Nanobody design against an XRE family transcriptional regulator

A helical alanine, with only a methyl group for a side chain, is the landmark of this site: the starting nanobody gathers two tryptophans and a phenylalanine around it. The target is an XRE family transcriptional regulator from Beijerinckiaceae, possibly one domain of it. All structures and binding outcomes here are computed, and none has been checked by experiment.

Target sequence: MTAEQLRAARAMLRMEQSALAAASGVSVETVKRLERMQGHLSETRVATIKALRDALEAAGVEFLGENGGGVGVRLKVRSEAVADLTRRIEALQADMTPEPSNEKPSPRKAMKQLRRARDQNELTDLKNRRATSRREASK

Starting nanobody, the first lead: DVQLQESGGGLVQAGGSLRLSCAASGSISRFVILGWWRQAPGKEREFVARIFNSDRKLLADSVKGRFTISIDSAENTLALQMNRLKPEDTAVYYCFAARRRTYWGQGTQVTVSS

The predicted pose of the binder on its target:
Amino acid sequence: MTAEQLRAARAMLRMEQSALAAASGVSVETVKRLERMQGHLSETRVATIKALRDALEAAGVEFLGENGGGVGVRLKVRSEAVADLTRRIEALQADMTPEPSNEKPSPRKAMKQLRRARDQNELTDLKNRRATSRREASK
Amino acid sequence: DVQLQESGGGLVQAGGSLRLSCAASGSISRFVILGWWRQAPGKEREFVARIFNSDRKLLADSVKGRFTISIDSAENTLALQMNRLKPEDTAVYYCFAARRRTYWGQGTQVTVSS
Repeated sequence: MTAEQLRAARAMLRMEQSALAAASGVSVETVKRLERMQGHLSETRVATIKALRDALEAAGVEFLGENGGGVGVRLKVRSEAVADLTRRIEALQADMTPEPSNEKPSPRKAMKQLRRARDQNELTDLKNRRATSRREASK
Repeated sequence: DVQLQESGGGLVQAGGSLRLSCAASGSISRFVILGWWRQAPGKEREFVARIFNSDRKLLADSVKGRFTISIDSAENTLALQMNRLKPEDTAVYYCFAARRRTYWGQGTQVTVSS
């Protein structure tokens, strides 16, 4: 992994250095230092490079090797992300609190309404994220 | 802003178990990355675990096989199950949630006595 790949991957994810550090277990100072370098990070501990790479790959980046086309990064094909979002949508829909009806106003009814409103907001958010991922995959 | 609140900390004997929870003020699903760091007295914060998109998990080597990270969609919480606790696990445990920025909880104390 090169410093250029590290910078490009984080930029494509629109991720702050502190978010990458939190996700990888690497200090923010280390992320900053590595991003100021050039070329291969060959003097950096293998465990540190693996931690950063694993975090960025889990977040949706694919690292392009020197074998067969030069070094680079790209966003993964969104079909896997669409599948993950679909699973989350289906789980939420199966577990959603039913709409309260004909029940007297009470603290219990109010809690059910609040829970349902939260679930509806989450469902809308997940569906919007899936739609965005589908559009990007078809480009 | 996002507010995160940890719970489930406390005092436990070595070999025991605790389950930490982290609740968010909004839907936890809007974050890409969720996880835990810890800080022992006089030490820097140390990574414990994180989960991406409710799926891809990473745990620190020092806790692998003993700790489990998960998301409870029904409860809208991030959880850390801690088994076979050791005195060196004594720390304040902080949850975090991130998409672009990182948000942190205020922490919960875990004390493991010998």

Numbering is sequential along each chain, not by an antibody scheme. That alanine is target Ala22, met by binder Trp37, Phe96 and Trp104. Nearby, binder Phe47 lies against target Gly25, and binder Ile33 against target Met15 and Ala23. All mutations are in the binder.

Mutant 1. F52E/R100I/T102S is predicted to bind much worse than the current lead. In the lead, CDR2 Phe52 covers target Ala55, Ala58 and Ala59, while CDR3 Arg100 and Thr102 hydrogen-bond to the backbone of target Glu16 and Ala19, respectively. The mutant has no reliable docked position. A carboxylate plausibly suits the alanine patch poorly, but the three effects cannot be separated.

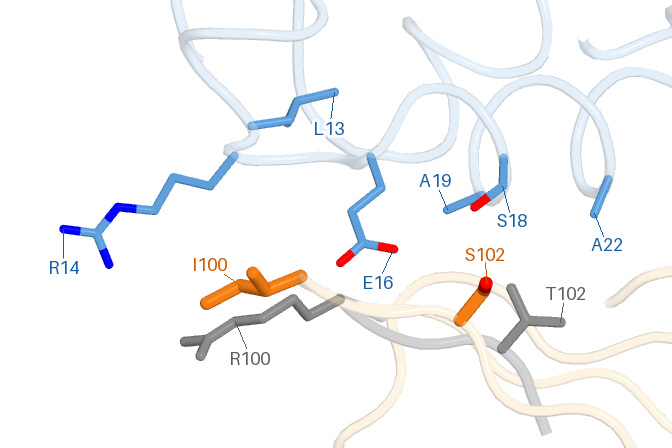
R100I and T102S near target Glu16 and Ala19, with old side chains gray, new ones orange and target residues blue. Throughout, dashed lines are the polar contacts of just the one model drawn; the description keeps to bonds found in a majority of the models.

Mutant 2. R56Y has a negative predicted effect. CDR2 Arg56 rests on target Ala58 and hydrogen-bonds to its backbone, though it also lies near the like charge of target Lys76. Tyrosine removes that charge, yet the docking becomes uncertain, perhaps because the rigid ring fits badly here.

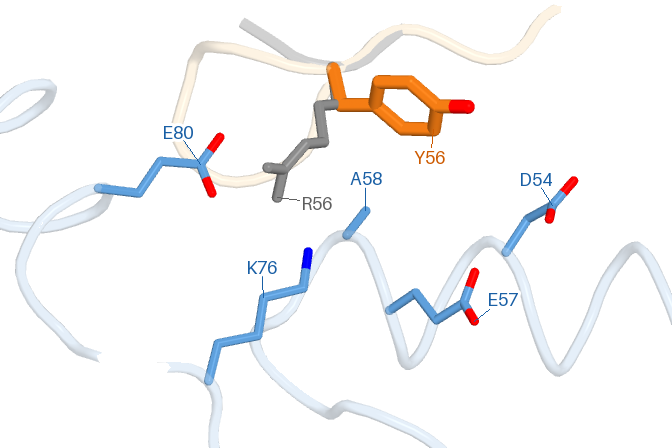
R56Y laid onto the earlier design's pose, near target Ala58 and Lys76.

Mutant 3. F52W/T102S is predicted to bind worse, and its placement is unresolved. Tryptophan may be too large for the surface that Phe52 covers. Serine keeps the hydroxyl of Thr102 but drops a methyl group beside target Ala19, so either mutation could be responsible.

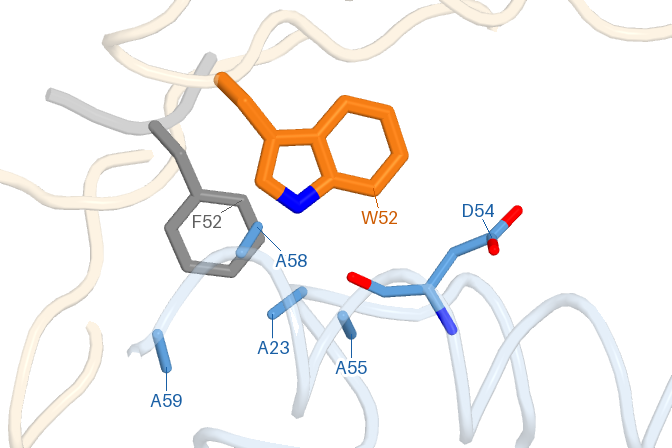
F52W by target Ala55, Ala58 and Ala59.

Mutant 4. For F52Y, the predicted effect is negative. One added hydroxyl is enough to leave the binder without a dependable pose. The likely reason is that the methyl groups of target Ala55, Ala58 and Ala59 do not accommodate a longer, more polar side chain.

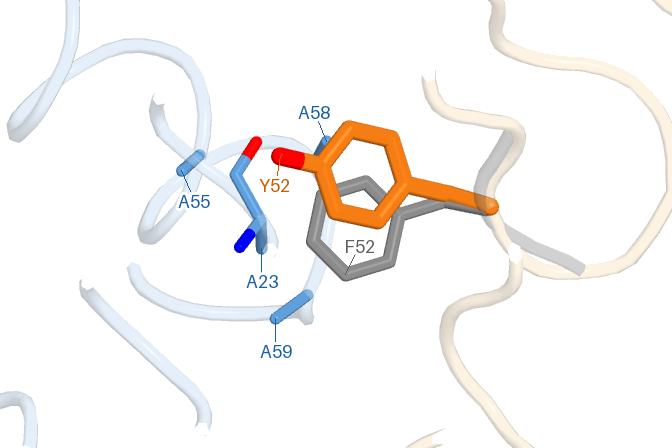
F52Y laid onto the earlier design's pose, by target Ala55, Ala58 and Ala59.

Mutant 5. S27D/R50F is predicted to bind far worse. CDR1 Ser27 only grazes target Glu122, whereas CDR2 Arg50 lies against target Ala23 and donates a hydrogen bond to its backbone. A phenyl ring cannot make that bond, which may be why no clear complex emerges.

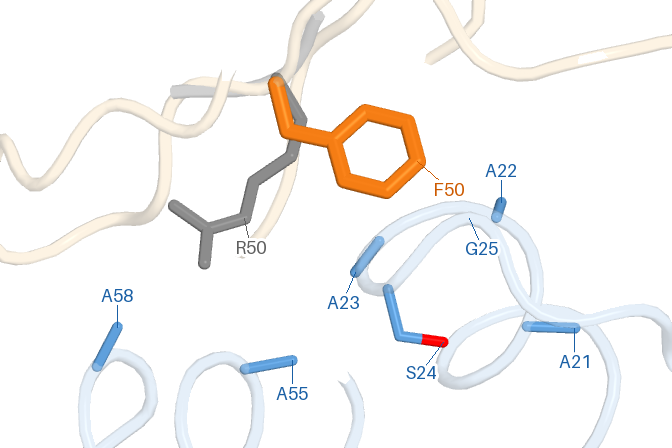
R50F laid onto the earlier design's pose, near target Ala23 and Ser24.

Mutant 6. Predicted binding is worse with R30F/F96L. CDR1 Arg30 has no lasting target contact, while CDR3 Phe96 presses on target Ala22. Leucine may cover that alanine less well than a flat ring, but the mutant's docking is too uncertain to tell.

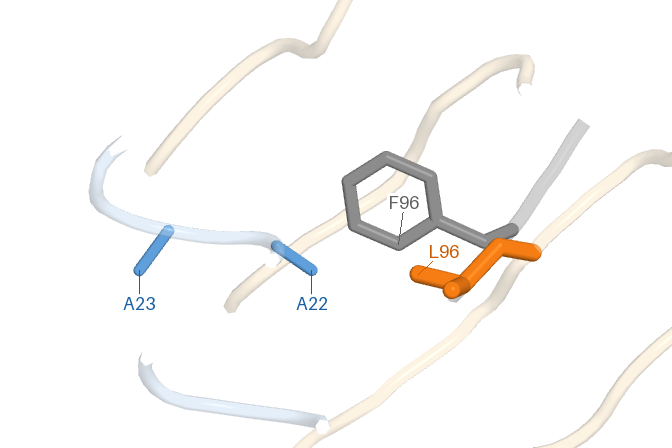
F96L beside target Ala22 and Ala23.

Mutant 7. S27N/R50F has a strongly negative predicted effect, again without a trustworthy pose. Neutral asparagine at binder position 27 does no better than aspartate. This points to the shared loss of Arg50, and its bond to target Ala23, as the probable cause.

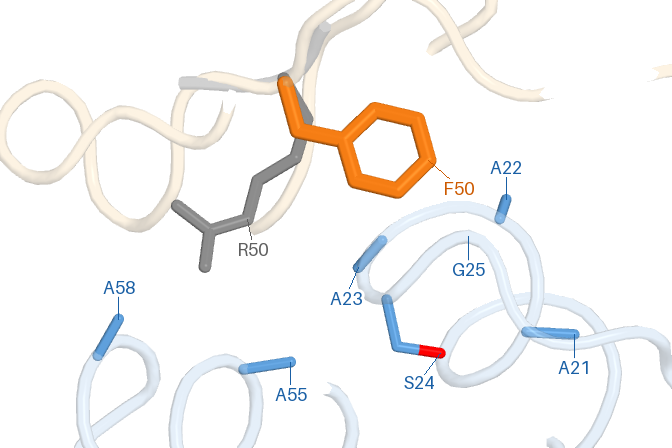
R50F laid onto the earlier design's pose, by target Ala22 and Ala23.

Mutant 8. R30I/T102V is predicted to bind far better and becomes the current lead. Ile30 reaches target Glu90 and Ala91, where arginine had no steady partner. Val102 trades threonine's hydrogen bond for packing against target Ser18, Ala19 and Ala22, a mostly nonpolar surface that should welcome a methyl in place of a hydroxyl. The binder shifts: Phe96 gains target Ala23, Arg99 meets target Ala91, Arg100 pairs with target Asp119, and Ile33 leaves target Met15. Neither mutation can be credited alone.

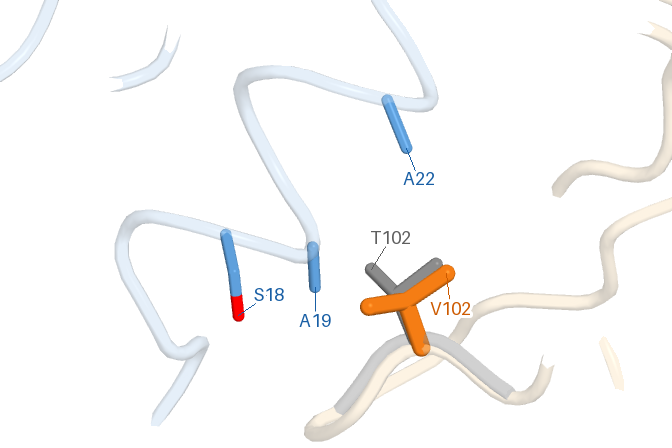
T102V by target Ser18, Ala19 and Ala22, with the old binder laid onto the new pose.

Mutant 9. R56N leaves predicted binding about the same and is not kept. In the current lead, Arg56 only brushes target Asp54 and Ala58. The shorter asparagine settles against that alanine, suggesting that the long, charged side chain is dispensable in this pose.

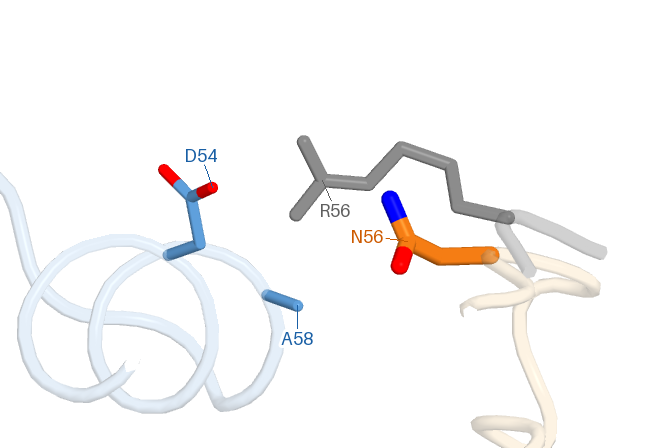
R56N near target Asp54 and Ala58.

Mutant 10. S29D/R56N/L58A has a positive predicted effect, and all three mutations enter the current lead. CDR1 Ser29 hardly reaches target Arg87, but Asp29 forms salt bridges and backbone hydrogen bonds with target Arg130 and Arg134. Binder Asn56 rests on target Ala58, while binder position 58 has no steady contact before or after. As the pose shifts, binder Ile33 regains target Met15, Asn53 meets target Arg134, and Arg100 swaps target Asp119 for Glu16; the contacts with target Ala91 disappear. Charge pairing by Asp29 is a plausible contributor, though it is not isolated.

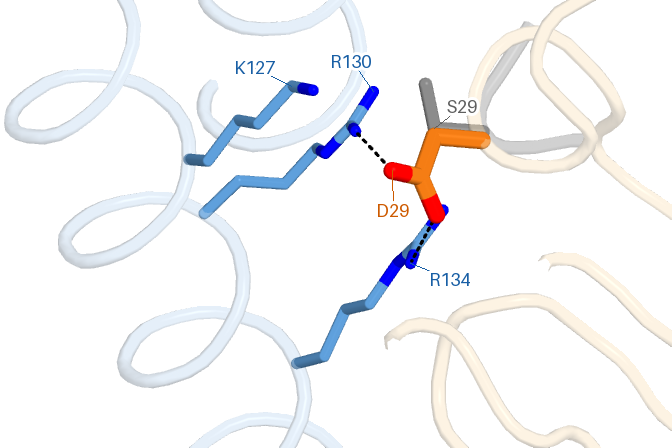
S29D near target Arg130 and Arg134, with the old binder laid onto the new pose.

Mutant 11. F96L/A98G is predicted to bind much worse. Leu96 keeps target Ala22 but loses Ala23, and Gly98 lacks the methyl that touched target Ala19. The binder moves, and although Phe52 picks up target Ala23, Asp29 loses its bonds to target Arg130 and Asn53 leaves target Arg134. Trimming these CDR3 side chains seems to unsettle the wider interface.

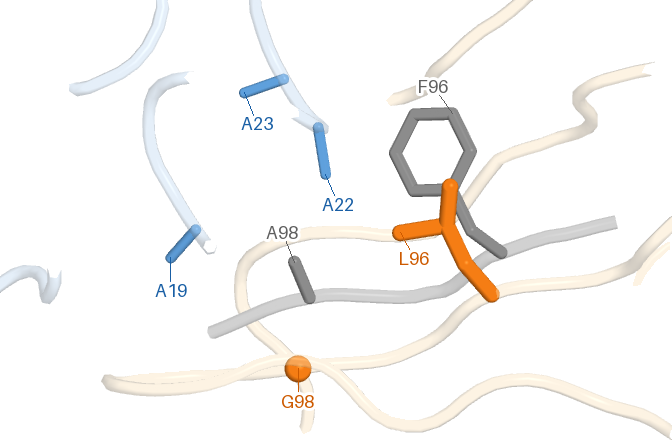
F96L and A98G by target Ala19, Ala22 and Ala23.

Mutant 12. With R50F/S54W, the predicted effect is strongly negative and the binder's position is ill-defined. CDR2 Ser54 has only glancing contact with target Ala58, Arg134 and Ser138. Tryptophan could crowd that space, but losing the bond from Arg50 to target Ala23 may be explanation enough.

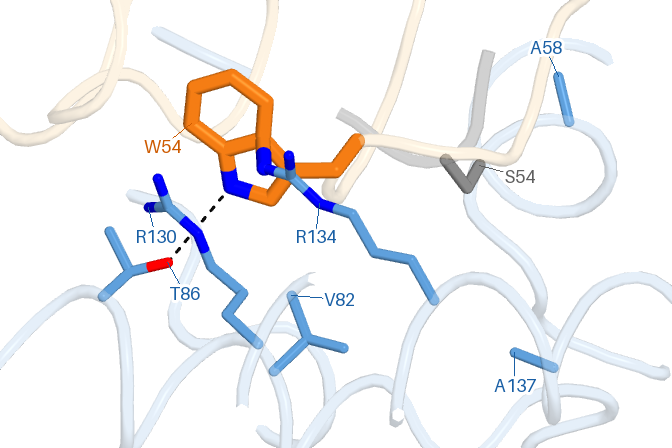
S54W near target Ala58, Arg130 and Arg134.

Mutant 13. I30V/R100Q makes little difference to predicted binding, so the lead stays. Val30 falls short of target Glu90, which isoleucine touches. Gln100 gives up the salt bridge to target Glu16, but keeps the backbone-to-backbone hydrogen bond and adds packing on target Arg14. The main chain may matter more than the charge here.

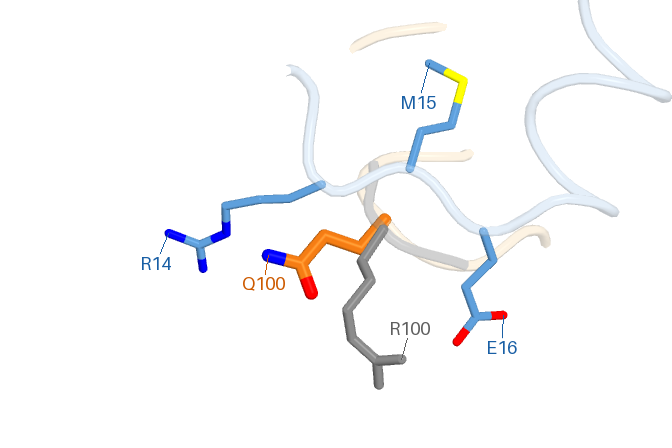
R100Q beside target Arg14, Met15 and Glu16.

Mutant 14. The predicted effect of S27D/D29S is roughly neutral, and the lead is unchanged. Asp27 forms a salt bridge with target Lys127, whereas Ser27 only skims target Gln93. Ser29 loses the aspartate's salt bridges but retains backbone hydrogen bonds to target Arg130 and Arg134, and adds another hydrogen bond to Arg130. One acidic CDR1 residue may be standing in for the other.

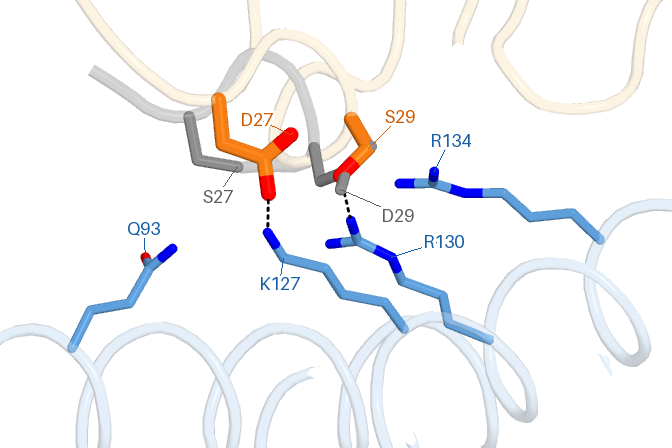
D29S and S27D near target Lys127, Arg130 and Arg134.

Mutant 15. S54D is predicted to bind about as well as the current lead and is not carried forward. In place of serine's faint contacts, binder Asp54 pairs with target Arg78 and lies against target Arg134. These new contacts do not explain the flat result.

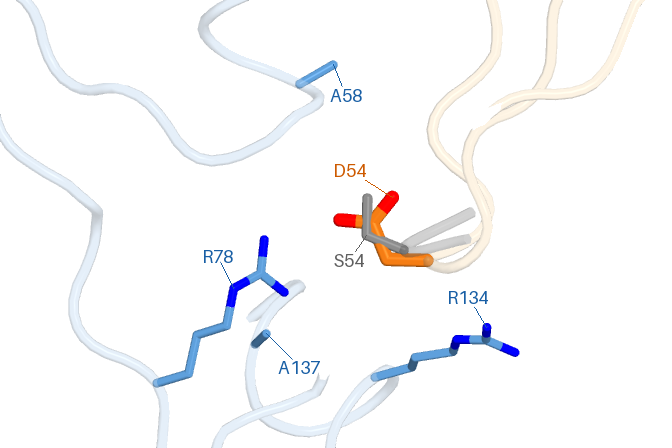
S54D near target Arg78 and Arg134.

Mutant 16. R99P is predicted to bind worse. Both arginine and proline touch the target only lightly, around Arg14 and Met15. Yet the pose shifts, breaking the bonds from Asp29 to target Arg130 and parting Asn53 from target Arg134. Proline's constrained backbone may reshape CDR3 and so tilt the binder.

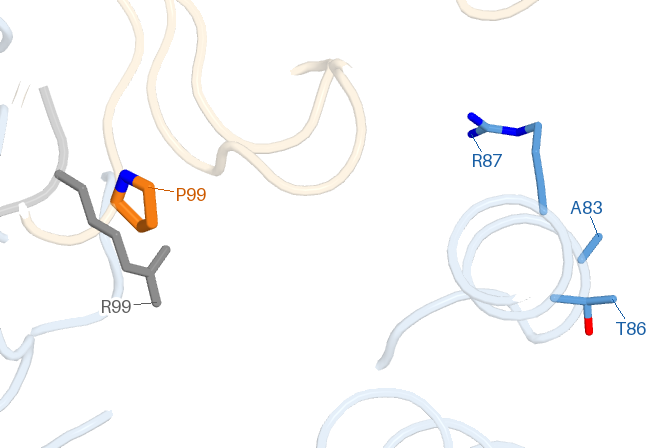
R99P with target Ala83, Thr86 and Arg87.

Mutant 17. R50H/N56P has a large negative predicted effect and yields no convincing pose. Histidine is probably too short to reproduce the bond from Arg50 to target Ala23. Proline, replacing the asparagine on target Ala58, may also distort CDR2.

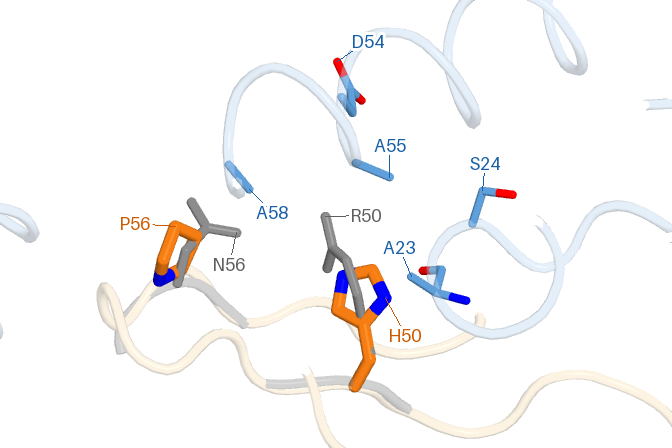
R50H and N56P laid onto the earlier design's pose, near target Ala23 and Ala58.

Mutant 18. F52I is predicted to bind better and becomes the current lead. Isoleucine covers the same target Ala55, Ala58 and Ala59 as phenylalanine, and neighboring binder Asn53 gains a hydrogen bond to the backbone of target Ala58. The smaller nonpolar side chain may let CDR2 sit closer to the helix.

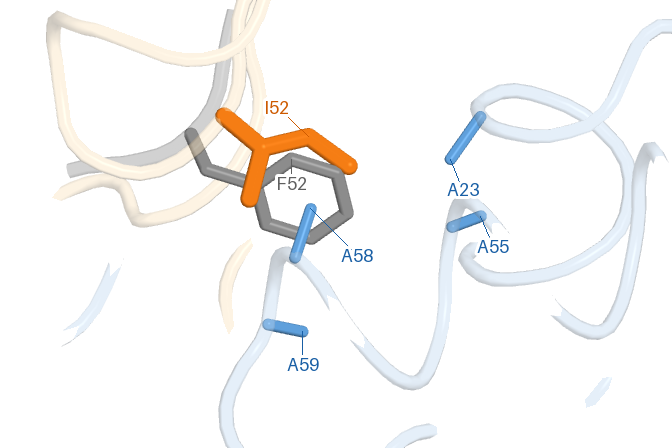
F52I by target Ala55, Ala58 and Ala59.

The best design overall is mutant 18, which carries S29D/R30I/F52I/R56N/L58A/T102V. It has a confidently modelled interface and is predicted to bind far better than the starting nanobody.

Final sequence: DVQLQESGGGLVQAGGSLRLSCAASGSIDIFVILGWWRQAPGKEREFVARIINSDNKALADSVKGRFTISIDSAENTLALQMNRLKPEDTAVYYCFAARRRVYWGQGTQVTVSS

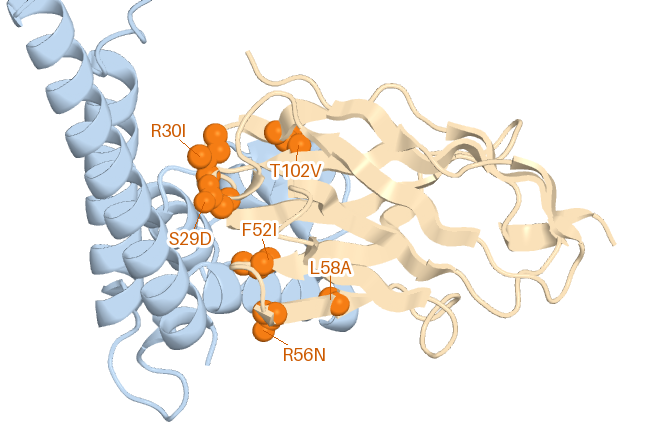
The whole final complex, with the target pale blue, the binder pale orange and side chains that differ from the start as orange spheres.

Against this target, the predictions favor close nonpolar cover of its alanine-rich helices. Binder Trp37, Phe96 and Trp104 surround target Ala22, with Ile33 and Phe47 alongside, while small nonpolar Ala98 and Val102 meet target Ala19. Target Ala55, Ala58 and Ala59 are best matched by a compact hydrophobic residue such as isoleucine at binder position 52.

The favored polar contacts often involve the target's backbone: binder Trp37 to target Ala22, Arg50 to Ala23, Asn53 to Ala58, and the main chain of residue 100 to Glu16. An acidic CDR1 residue, at 29 or 27, suits the basic patch of target Lys127, Arg130 and Arg134, though an extra salt bridge need not improve predicted binding.

The predictions disfavor larger or polar residues at binder position 52, tyrosine at 56 and proline at 99. They also argue against replacing Arg50, shrinking Phe96 or Ala98, and placing serine at 102, although each of these appears only alongside other mutations.